# Designing a minibinder against an archaeal OB domain protein

The target is an OB domain-containing protein from Archaea.

Target sequence: MVELSTGEKIFDNEAGFLKYIETEEGPVARAGIVGTVLETRVNSEKNSGSITLDDTSGIIRVQTFGEGIAKIEEVKQGDLVIVFGSVREYENNINLLLQILRKISKEELQERKAYIDFLKEHWRKMSEQIASDFTVFEGSLDDFTKIIAKKYRLSSNEAESMVKEIKAKKLQQNETAKKVQDNADEQILLQAIPKCDQERRGATTDDLAAFTGFSKEKVEEIIKYAIDEGDIYEPSPGRFKIL

Starting minibinder: SKRIKKLLEELKEAIEEAEDTDDKDEKKKLKKEMKKLIEELIKEYEKAADDDDDAENENMIVILAELKFMLSYDTGDFPVLAWYKDIVSRLLRP

Modelled complex:
């Protein structure tokens, strides 16, 4: 549950309350965790209590109020437990609000951890299917979000998270493709410069555009970048040579 | 399918009845009924997984398995009844 503590907090834009935590395994508004009780605490004056749990990924605090206090008094340091609760922000930290608490056996803990690994793989596979659905979809992102929420029986939080992830991955892919193309274009121009260098005075932008097939504007852009990088120089106005 | 919808409606009704009753013995009976309905639903979705939308049916099975898992740790007082209602409402959407 380290991901809950370090994940991006997503708030309701109008009300400002926490909606969910964005994690690598998807959005989380409700969690079921297993772990070892490190500490229990009761504050009778505030009618509140808390449990500090150590799971395989880190430490998380679970809070309760009122009737839940009796439940936490039934557990001790060193007990193995399962907790179901809602994510809450408190003092810039992520906690769970207790809903279900039960002591479990070591076997039950291991079974739940194995099932959590299965859930992560299931989410990954469904995300891939939804990304595939996106490639053939024609319409707005808002319409796509509604369609996948119905098709896969997702909550609105889950659908919003998956669309956000798909959009972010597409943007990253476009940026990577642009970088590869820009590097290839620069190499083409650098190879053209000595071939267009008349009388060893340097190649002109007009000759480079004609030789490479690039627009004059593109040639000028690459030249500016290559000068800044120290790959070429301008021995006389409008003429360029490899360094 | 028609049978899946009928089972989901029965599950919805059991959840609503659990919300309305204060009788501890009746809540325990409803918990057993809900667990049985969830098990039947999982079987029906497994049969349906032969069609061309395996990912959709797999997600339904996973959702129902989590519901059953949470219910197994519930002592009959239904502290997450709102979660059960929300999940079933998602499954009933056309």
């Amino acid at each position: 549950m380290v991901e809950l503590s370090t994940g991006e907090k997503i708030f309701d834009n109008e009300a400002g309350f926490l909606k969910y935590i964005e994690t690598e395994e998807g959005p989380v508004a409700r969690a079921g965790i297993v772990g070892t009780v490190l500490e229990t605490r009761v504050n009778s004056e505030k009618n509140s209590g808390s449990i500090t749990l150590d799971d395989t990924s880190g430490i998380i605090r679970v809070q309760t109020f009122g009737e839940g206090i009796a439940k936490i008094e039934e557990v001790k340091q060193g007990d193995l437990v399962i907790v179901f609760g809602s994510v809450r922000e408190y003092e810039n930290n992520i906690n769970l609000l207790l809903q279900i608490l039960r002591k479990i056996s070591k076997e039950e803990l291991q079974e739940r951890k194995a099932y959590i690994d299965f859930l992560k793989e299931h989410w990954r596979k469904m995300s891939e299917q939804i990304a595939s659905d996106f490639t053939v979809f024609e319409g707005s992102l808002d319409d796509f979000t509604k369609i996948i929420a119905k098709k896969y029986r997702l909550s609105s939080n889950e659908a919003e998270s998956m669309v956000k992830e798909i959009k972010a991955k597409k943007l990253q892919q476009n940026e990577t493709a642009k970088k590869v193309q820009d590097n290839a274009d620069e190499q083409i121009l650098l190879q053209a410069i000595p071939k267009c260098d008349q009388e060893r005075r340097g190649a002109t932008t007009d000759d480079l555009a004609a030789f490479t097939g690039f627009s004059k504007e593109k040639v000028e852009e690459i030249i500016k970048y290559a000068i800044d990088e120290g790959d070429i120089y301008e021995p006389s106005p409008g003429r360029f040579k490899i360094l | 399918s028609k049978r899946i919808k009928k089972l989901l409606e029965e599950l919805k009704e059991a959840i609503e009845e659990a919300e309305d009753t204060d009788d501890k013995d009746e809540k325990k009976k409803l918990k057993k009924e809900m667990k049985k309905l969830i098990e039947e639903l999982i079987k029906e979705y497994e049969k349906a997984a032969d069609d061309d939308d395996d990912a959709e049916n797999e997600n339904m099975i996973v959702i129902l398995a989590e519901l059953k898992f949470m219910l197994s740790y519930d002592t009959g007082d239904f502290p997450v009844l709102a979660w059960y209602k929300d999940i079933v409402s998602r499954l009933l959407r056309p």

Every structure and outcome here is a computed prediction, and none has been confirmed by experiment.

## Helix 3 and the target's strands

The first variant combines M60K and F69Q in the binder's helix 3. Met60 rests against the target's Arg153, and Phe69 against its Ile82, Phe84 and Arg112. With both installed, the binder is predicted to be far inferior, and no reliable pose emerges. Lysine may be repelled by the arginine, and glutamine is a polar substitute on a greasy patch, but the effects can't be separated.

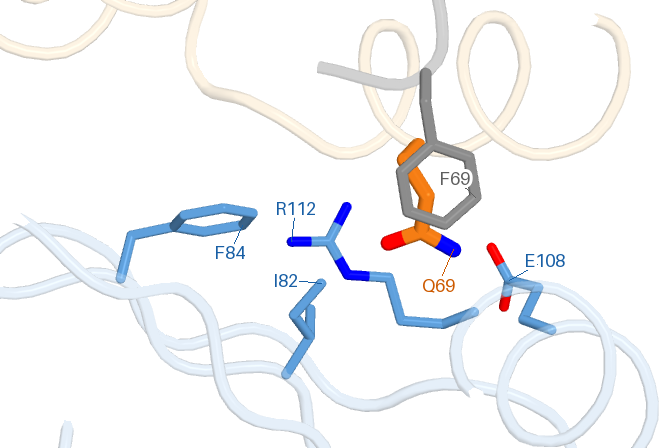
F69Q beside the target's Ile82, Phe84 and Arg112, with the old side chain gray, the new one orange and target residues blue. Here and below, any dashes link polar atoms that lie close in one sampled model; the description keeps to bonds found in a majority of the models.

Next come Y73R and P94L. The binder's Tyr73 lies on the target's Ile82, Phe84 and Arg102, while Pro94 only grazes its Arg153. Predicted binding worsens sharply, with no trustworthy placement. The likelier culprit is Y73R, which trades an aromatic ring for a positive charge near Arg102.

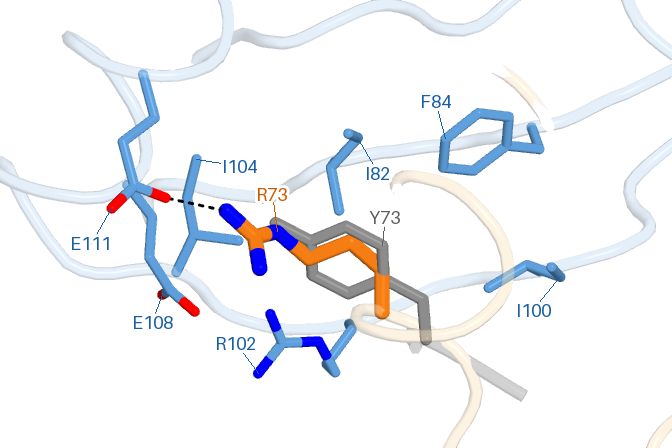
Y73R with the target's Ile82, Phe84 and Arg102.

E66L, F69I and Y73V replace both of those binder rings along with Glu66, which forms a salt bridge to the target's Arg112 and leans on its Tyr115. Checked in silico, this looks like a major downgrade, and the binding mode is uncertain. All the replacements are hydrophobic, so greasiness alone seems insufficient. Short, branched side chains may not reach the surface the rings cover.

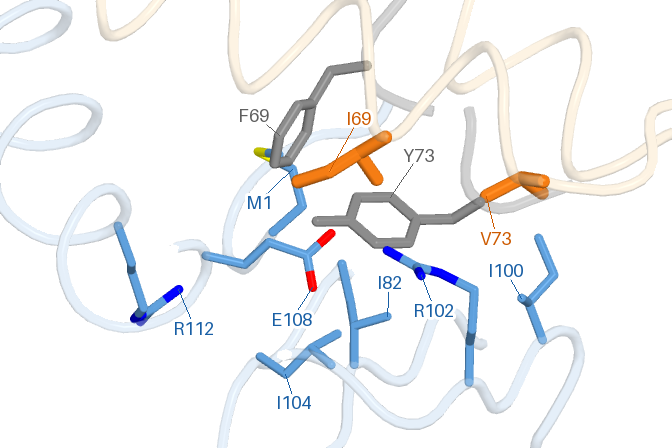
Y73V and F69I near the target's Ile82, Arg102 and Arg112.

F69G and Y73H again alter the binder rings that share the target's Ile82 and Phe84. Per the model, the pair probably lowers affinity greatly, leaving no dependable pose. Glycine removes a side chain and tends to destabilize helices, while histidine is smaller and more polar than tyrosine. The starting sequence remains the working design.

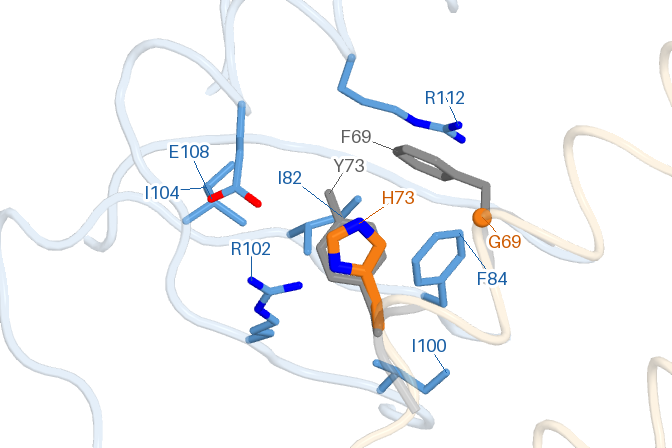
Y73H and F69G, laid onto the earlier design's pose, with the target's Ile82, Phe84 and Arg102.

## Helix 3 and the target's helices

E66K reverses the charge of the binder glutamate that touches the target's Arg112 and Tyr115, and P94N replaces the terminal proline at the edge of its Arg153. With these installed, the model predicts a superior binder. Lys66 packs against the target's Leu119, and Asn94 settles onto Arg153. The old salt bridge is evidently dispensable, as is one between the binder's Arg90 and the target's Glu158, which also disappears. The new packing may compensate, though neither mutation is tested alone. Both enter the working design.

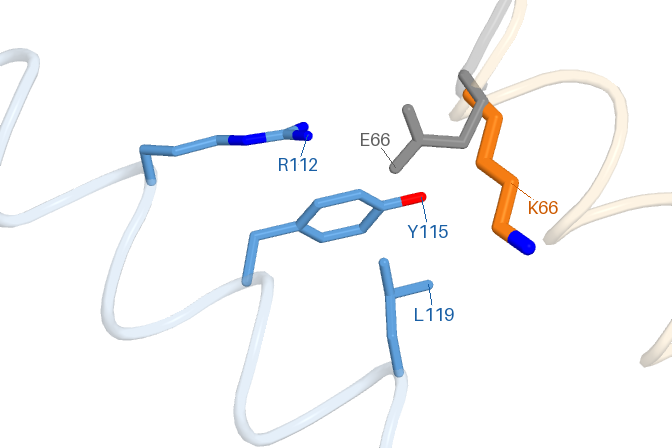
E66K among the target's Arg112, Tyr115 and Leu119.

The next pair is N59I and V80S. The binder's Asn59 hydrogen bonds to the target's His122 and the backbone of Tyr152, and packs against His122 and Met126. Val80, in a binder loop, sits on the target's Gln99 and Ile100. Computed binding worsens drastically, and the model can't place the binder with confidence. Isoleucine can't make those side-chain hydrogen bonds and serine offers little nonpolar surface, so either could be responsible.

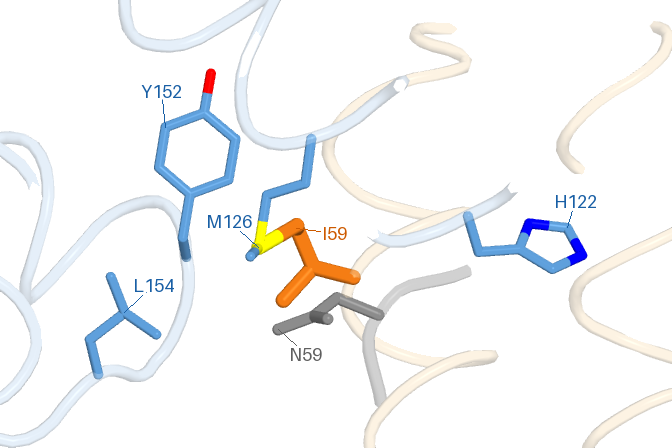
N59I near the target's His122, Met126 and Tyr152.

Another variant joins N59I to A55Q and M70V. Besides the hydrogen-bonding Asn59, this replaces the binder's Ala55, which touches the target's Gln129, and Met70, which touches its Phe84. In silico, it looks like a large downgrade. The pose shifts: Ile59 meets the target's Tyr152, Val70 still reaches Phe84, and Gln55 makes only glancing contact. The binder's Glu56 and Met60 both lose Tyr152, which suggests a poorer seat for this end of the helix.

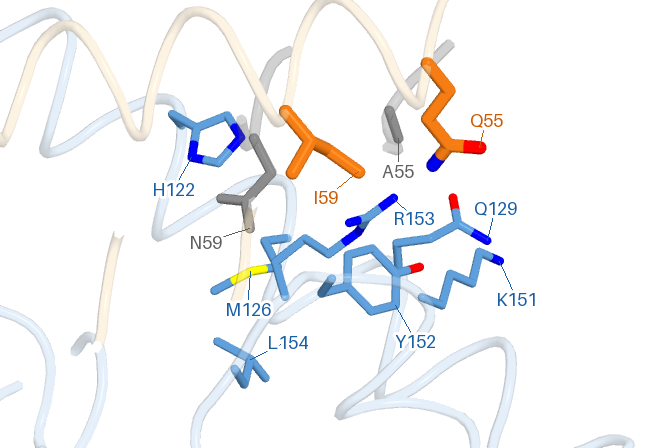
N59I and A55Q with the target's His122, Gln129 and Tyr152.

A55Q and N59I, at the same sites facing the target's Gln129 and His122, now come with D50K, at a binder position without steady target contact. Per the model, affinity probably falls. Gln55 hydrogen bonds to Gln129 and Ile59 packs on the target's Tyr152 and Arg153, but the binder's Glu56 and Met60 again leave Tyr152. The milder loss hints that M70V hurt the previous variant, although D50K muddies the comparison.

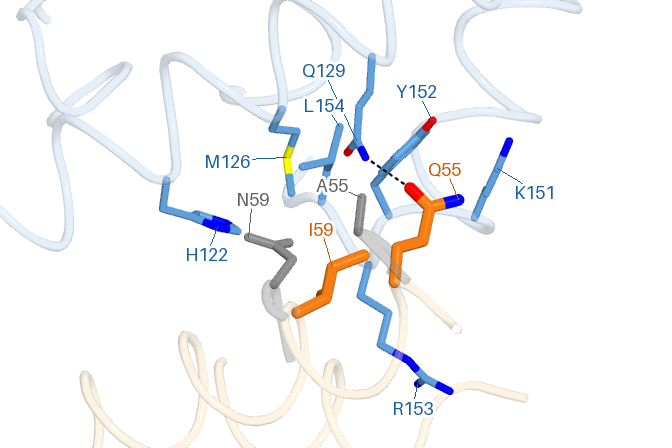
N59I and A55Q near the target's Gln129, Tyr152 and Arg153.

E58Q with N59I changes the binder's Glu58, which just brushes the target's His122, and Asn59, which bonds to it. With this pair installed, the binder is expected to be inferior. Gln58 stays marginal, and Ile59 again lies on the target's Tyr152 and Arg153. The binder's Glu56 loses its hold on the target's Lys151 and Tyr152, so in this setting isoleucine seems to unsettle its neighbors.

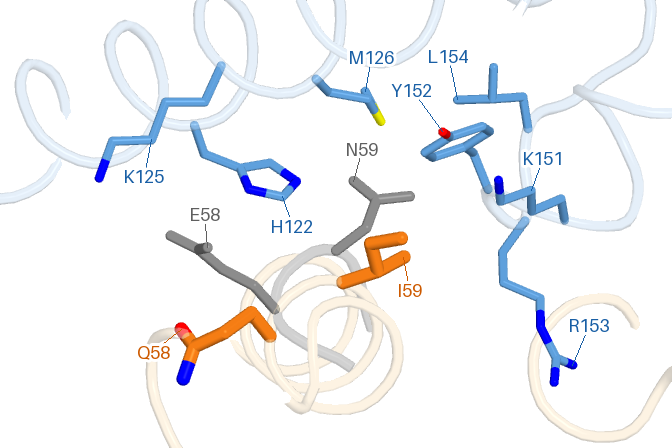
N59I and E58Q with the target's His122, Tyr152 and Arg153.

A55T and V62H enlarge the binder's Ala55, beside the target's Gln129, and Val62, against its Phe118 and His122. Modelled binding worsens. Both keep their partners, with Thr55 adding the target's Tyr152 and His62 its Leu119. The contacts don't explain the loss, though a polar histidine may suit this largely nonpolar spot poorly.

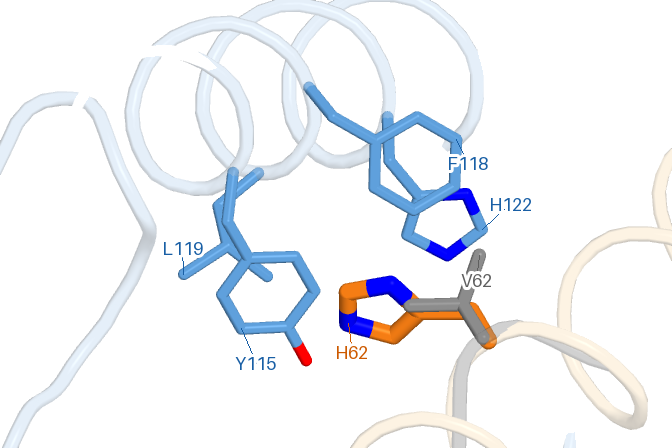
V62H among the target's Phe118, Leu119 and His122.

## The binder's loops and the flanks of helix 3

D74M and R93E both fall in binder loops. Asp74 hardly touches the target's Ile100, while Arg93 hydrogen bonds to the backbone of its Leu154. The calculation points to a severe downgrade, with no convincing pose. Arginine can donate a hydrogen bond to a backbone carbonyl and glutamate can't, a plausible cause, though D74M may contribute.

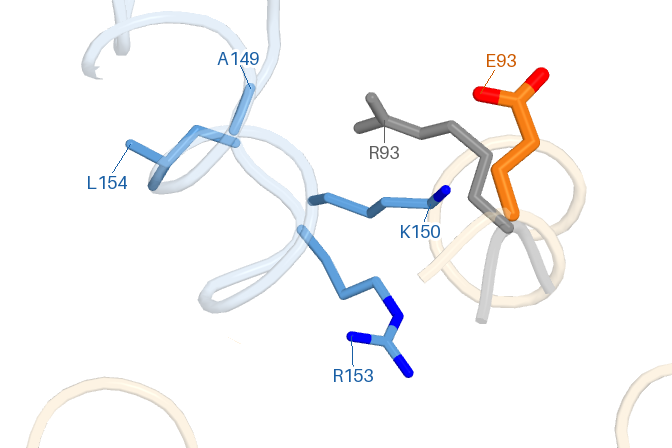
R93E, laid onto the earlier design's pose, near the target's Ala149, Arg153 and Leu154.

E56D, A65L and S72K are spread along helix 3. The binder's Glu56 rests on the target's Lys151 and Tyr152, Ala65 skims its Tyr115, and Ser72 makes a backbone hydrogen bond to its Arg102. Per the model, the trio probably boosts affinity. Asp56 forms a salt bridge with the target's Arg153, Leu65 reaches its Phe118, and Lys72 pairs with its Glu111. Complementary charges and added hydrophobic contact could each help. Meanwhile, the binder's Asn59 stops packing on the target's His122 and Met126. This becomes the working design.

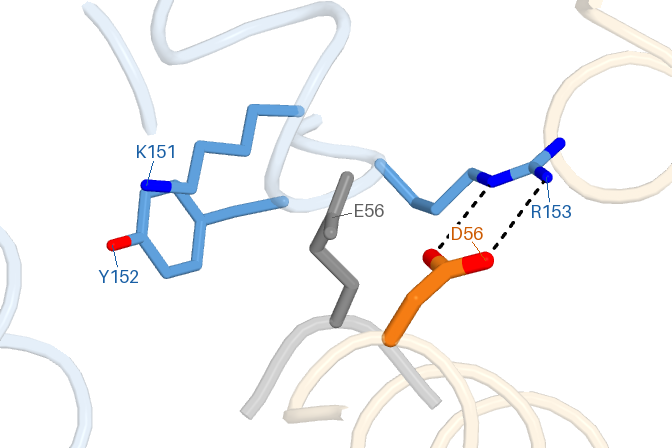
E56D beside the target's Lys151, Tyr152 and Arg153.

N59I returns, paired with F69M. By now the binder's Asn59 keeps only its hydrogen bond to the target's His122, and Phe69 lies against the target's Glu111 and Tyr115. With both mutations installed, the prediction is a superior binder. Ile59 packs on the target's Tyr152 and Arg153, and Met69, long and flexible, keeps the ring's partners. Isoleucine may cost less now that Asn59 does less and position 56 has a different anchor, or F69M may supply the gain. Both are carried forward.

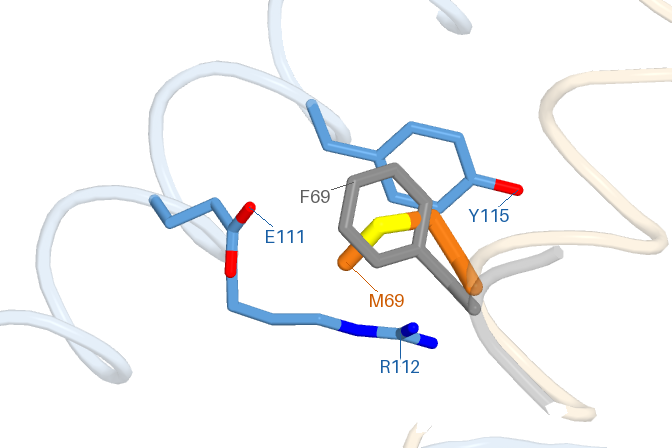
F69M with the target's Glu111, Arg112 and Tyr115.

## Helix 2, the loop before helix 4, and helix 4

I42L, in the binder's helix 2, and D77N, in a loop, alter residues with no steady target contact. Predicted binding worsens. Neither replacement engages the target, so contacts offer no explanation. An effect on the binder's own shape is possible.

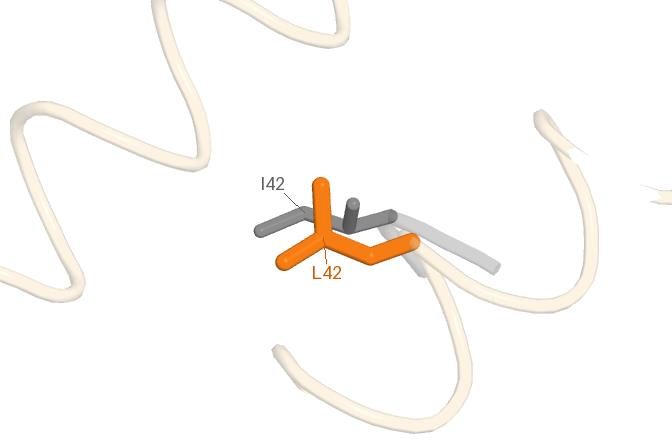
I42L, with no target residue close enough to be drawn.

V80S now accompanies D77N, pairing that noncontacting binder site with the valine on the target's Gln99 and Ile100. Checked in silico, this looks like a steep downgrade. Ser80 loses Ile100 and scarcely reaches Gln99. The binder also loses the salt bridge from its Asp86 to the target's Arg30, and the backbone hydrogen bond from its Tyr73 to Arg102. Both variants containing V80S fare very poorly, suggesting that valine anchors this loop.

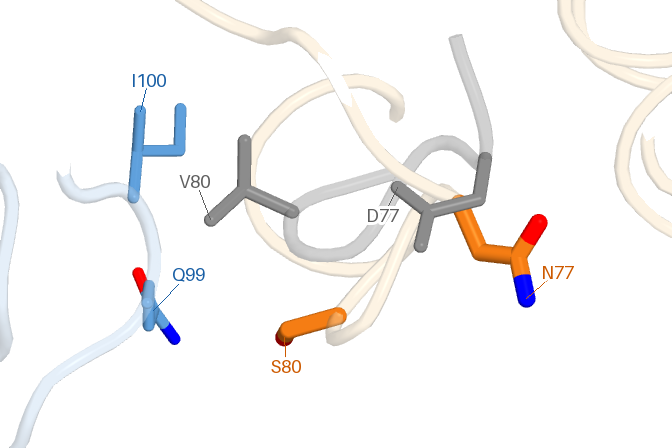
V80S and D77N near the target's Gln99 and Ile100.

R90H and L92Y lie in helix 4. The binder's Arg90 hydrogen bonds to the backbone of the target's Arg153, packs on its Ser155 and once more forms a salt bridge with its Glu158. Leu92 only grazes Arg153. Per the model, these mutations probably lower affinity. His90 keeps the backbone bonds and packs along Arg153, Leu154 and Ser155, while Tyr92 stays peripheral. The Glu158 bridge is gone, which may matter here, although an earlier variant improved without it.

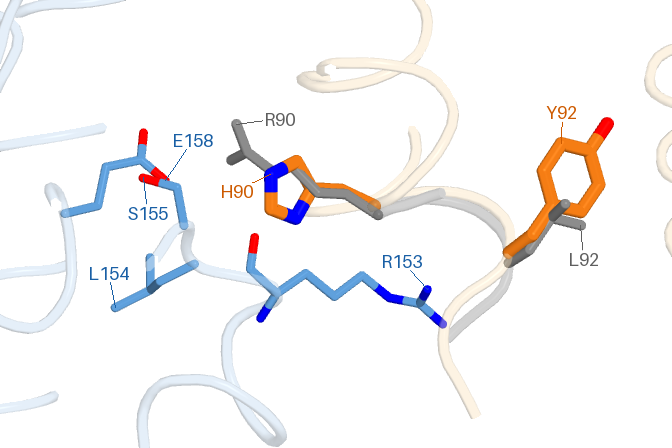
R90H and L92Y beside the target's Arg153, Ser155 and Glu158.

## What this target wants

The best design carries E56D, N59I, A65L, E66K, F69M, S72K and P94N. It is predicted to bind far better than the start, with a confidently modelled interface.

Final sequence: SKRIKKLLEELKEAIEEAEDTDDKDEKKKLKKEMKKLIEELIKEYEKAADDDDDADNEIMIVILLKLKMMLKYDTGDFPVLAWYKDIVSRLLRN

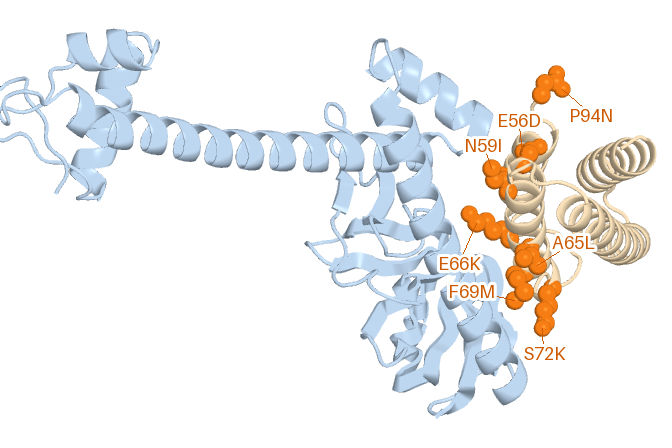
The final complex, with the target pale blue, the binder pale orange and side chains that differ from the start as orange spheres.

On the target's strands, the predictions favor nonpolar and aromatic cover. The binder's Tyr73 and Met70 lie on Phe84, Val80 sits on Ile100, and Trp83, never varied, spans Arg30, Phe84, Gly85 and Gln99. Along the target's helices, they favor hydrophobic binder side chains: Val62 and Leu65 against Phe118, and a long one such as Met69 against Tyr115.

Around the target's Arg153, the favored arrangement combines the binder's Asp56 for charge pairing, Ile59, Met60 and Ile63 for packing, and Arg90 and Arg93 for hydrogen bonds to the target backbone. Elsewhere, opposite charges meet. The binder's Lys72 pairs with the target's Glu111, Lys66 and Arg90 with Glu158, and Asp86 with Arg30.

The predictions disfavor variants that shrink binder positions 69, 73 or 80 or make them more polar, and those with lysine at 60 or glutamate at 93. Isoleucine at 59 appears in both gains and losses, so its value likely depends on its neighbors. Since every variant changes several residues, these preferences are firmer for combinations than for any single mutation.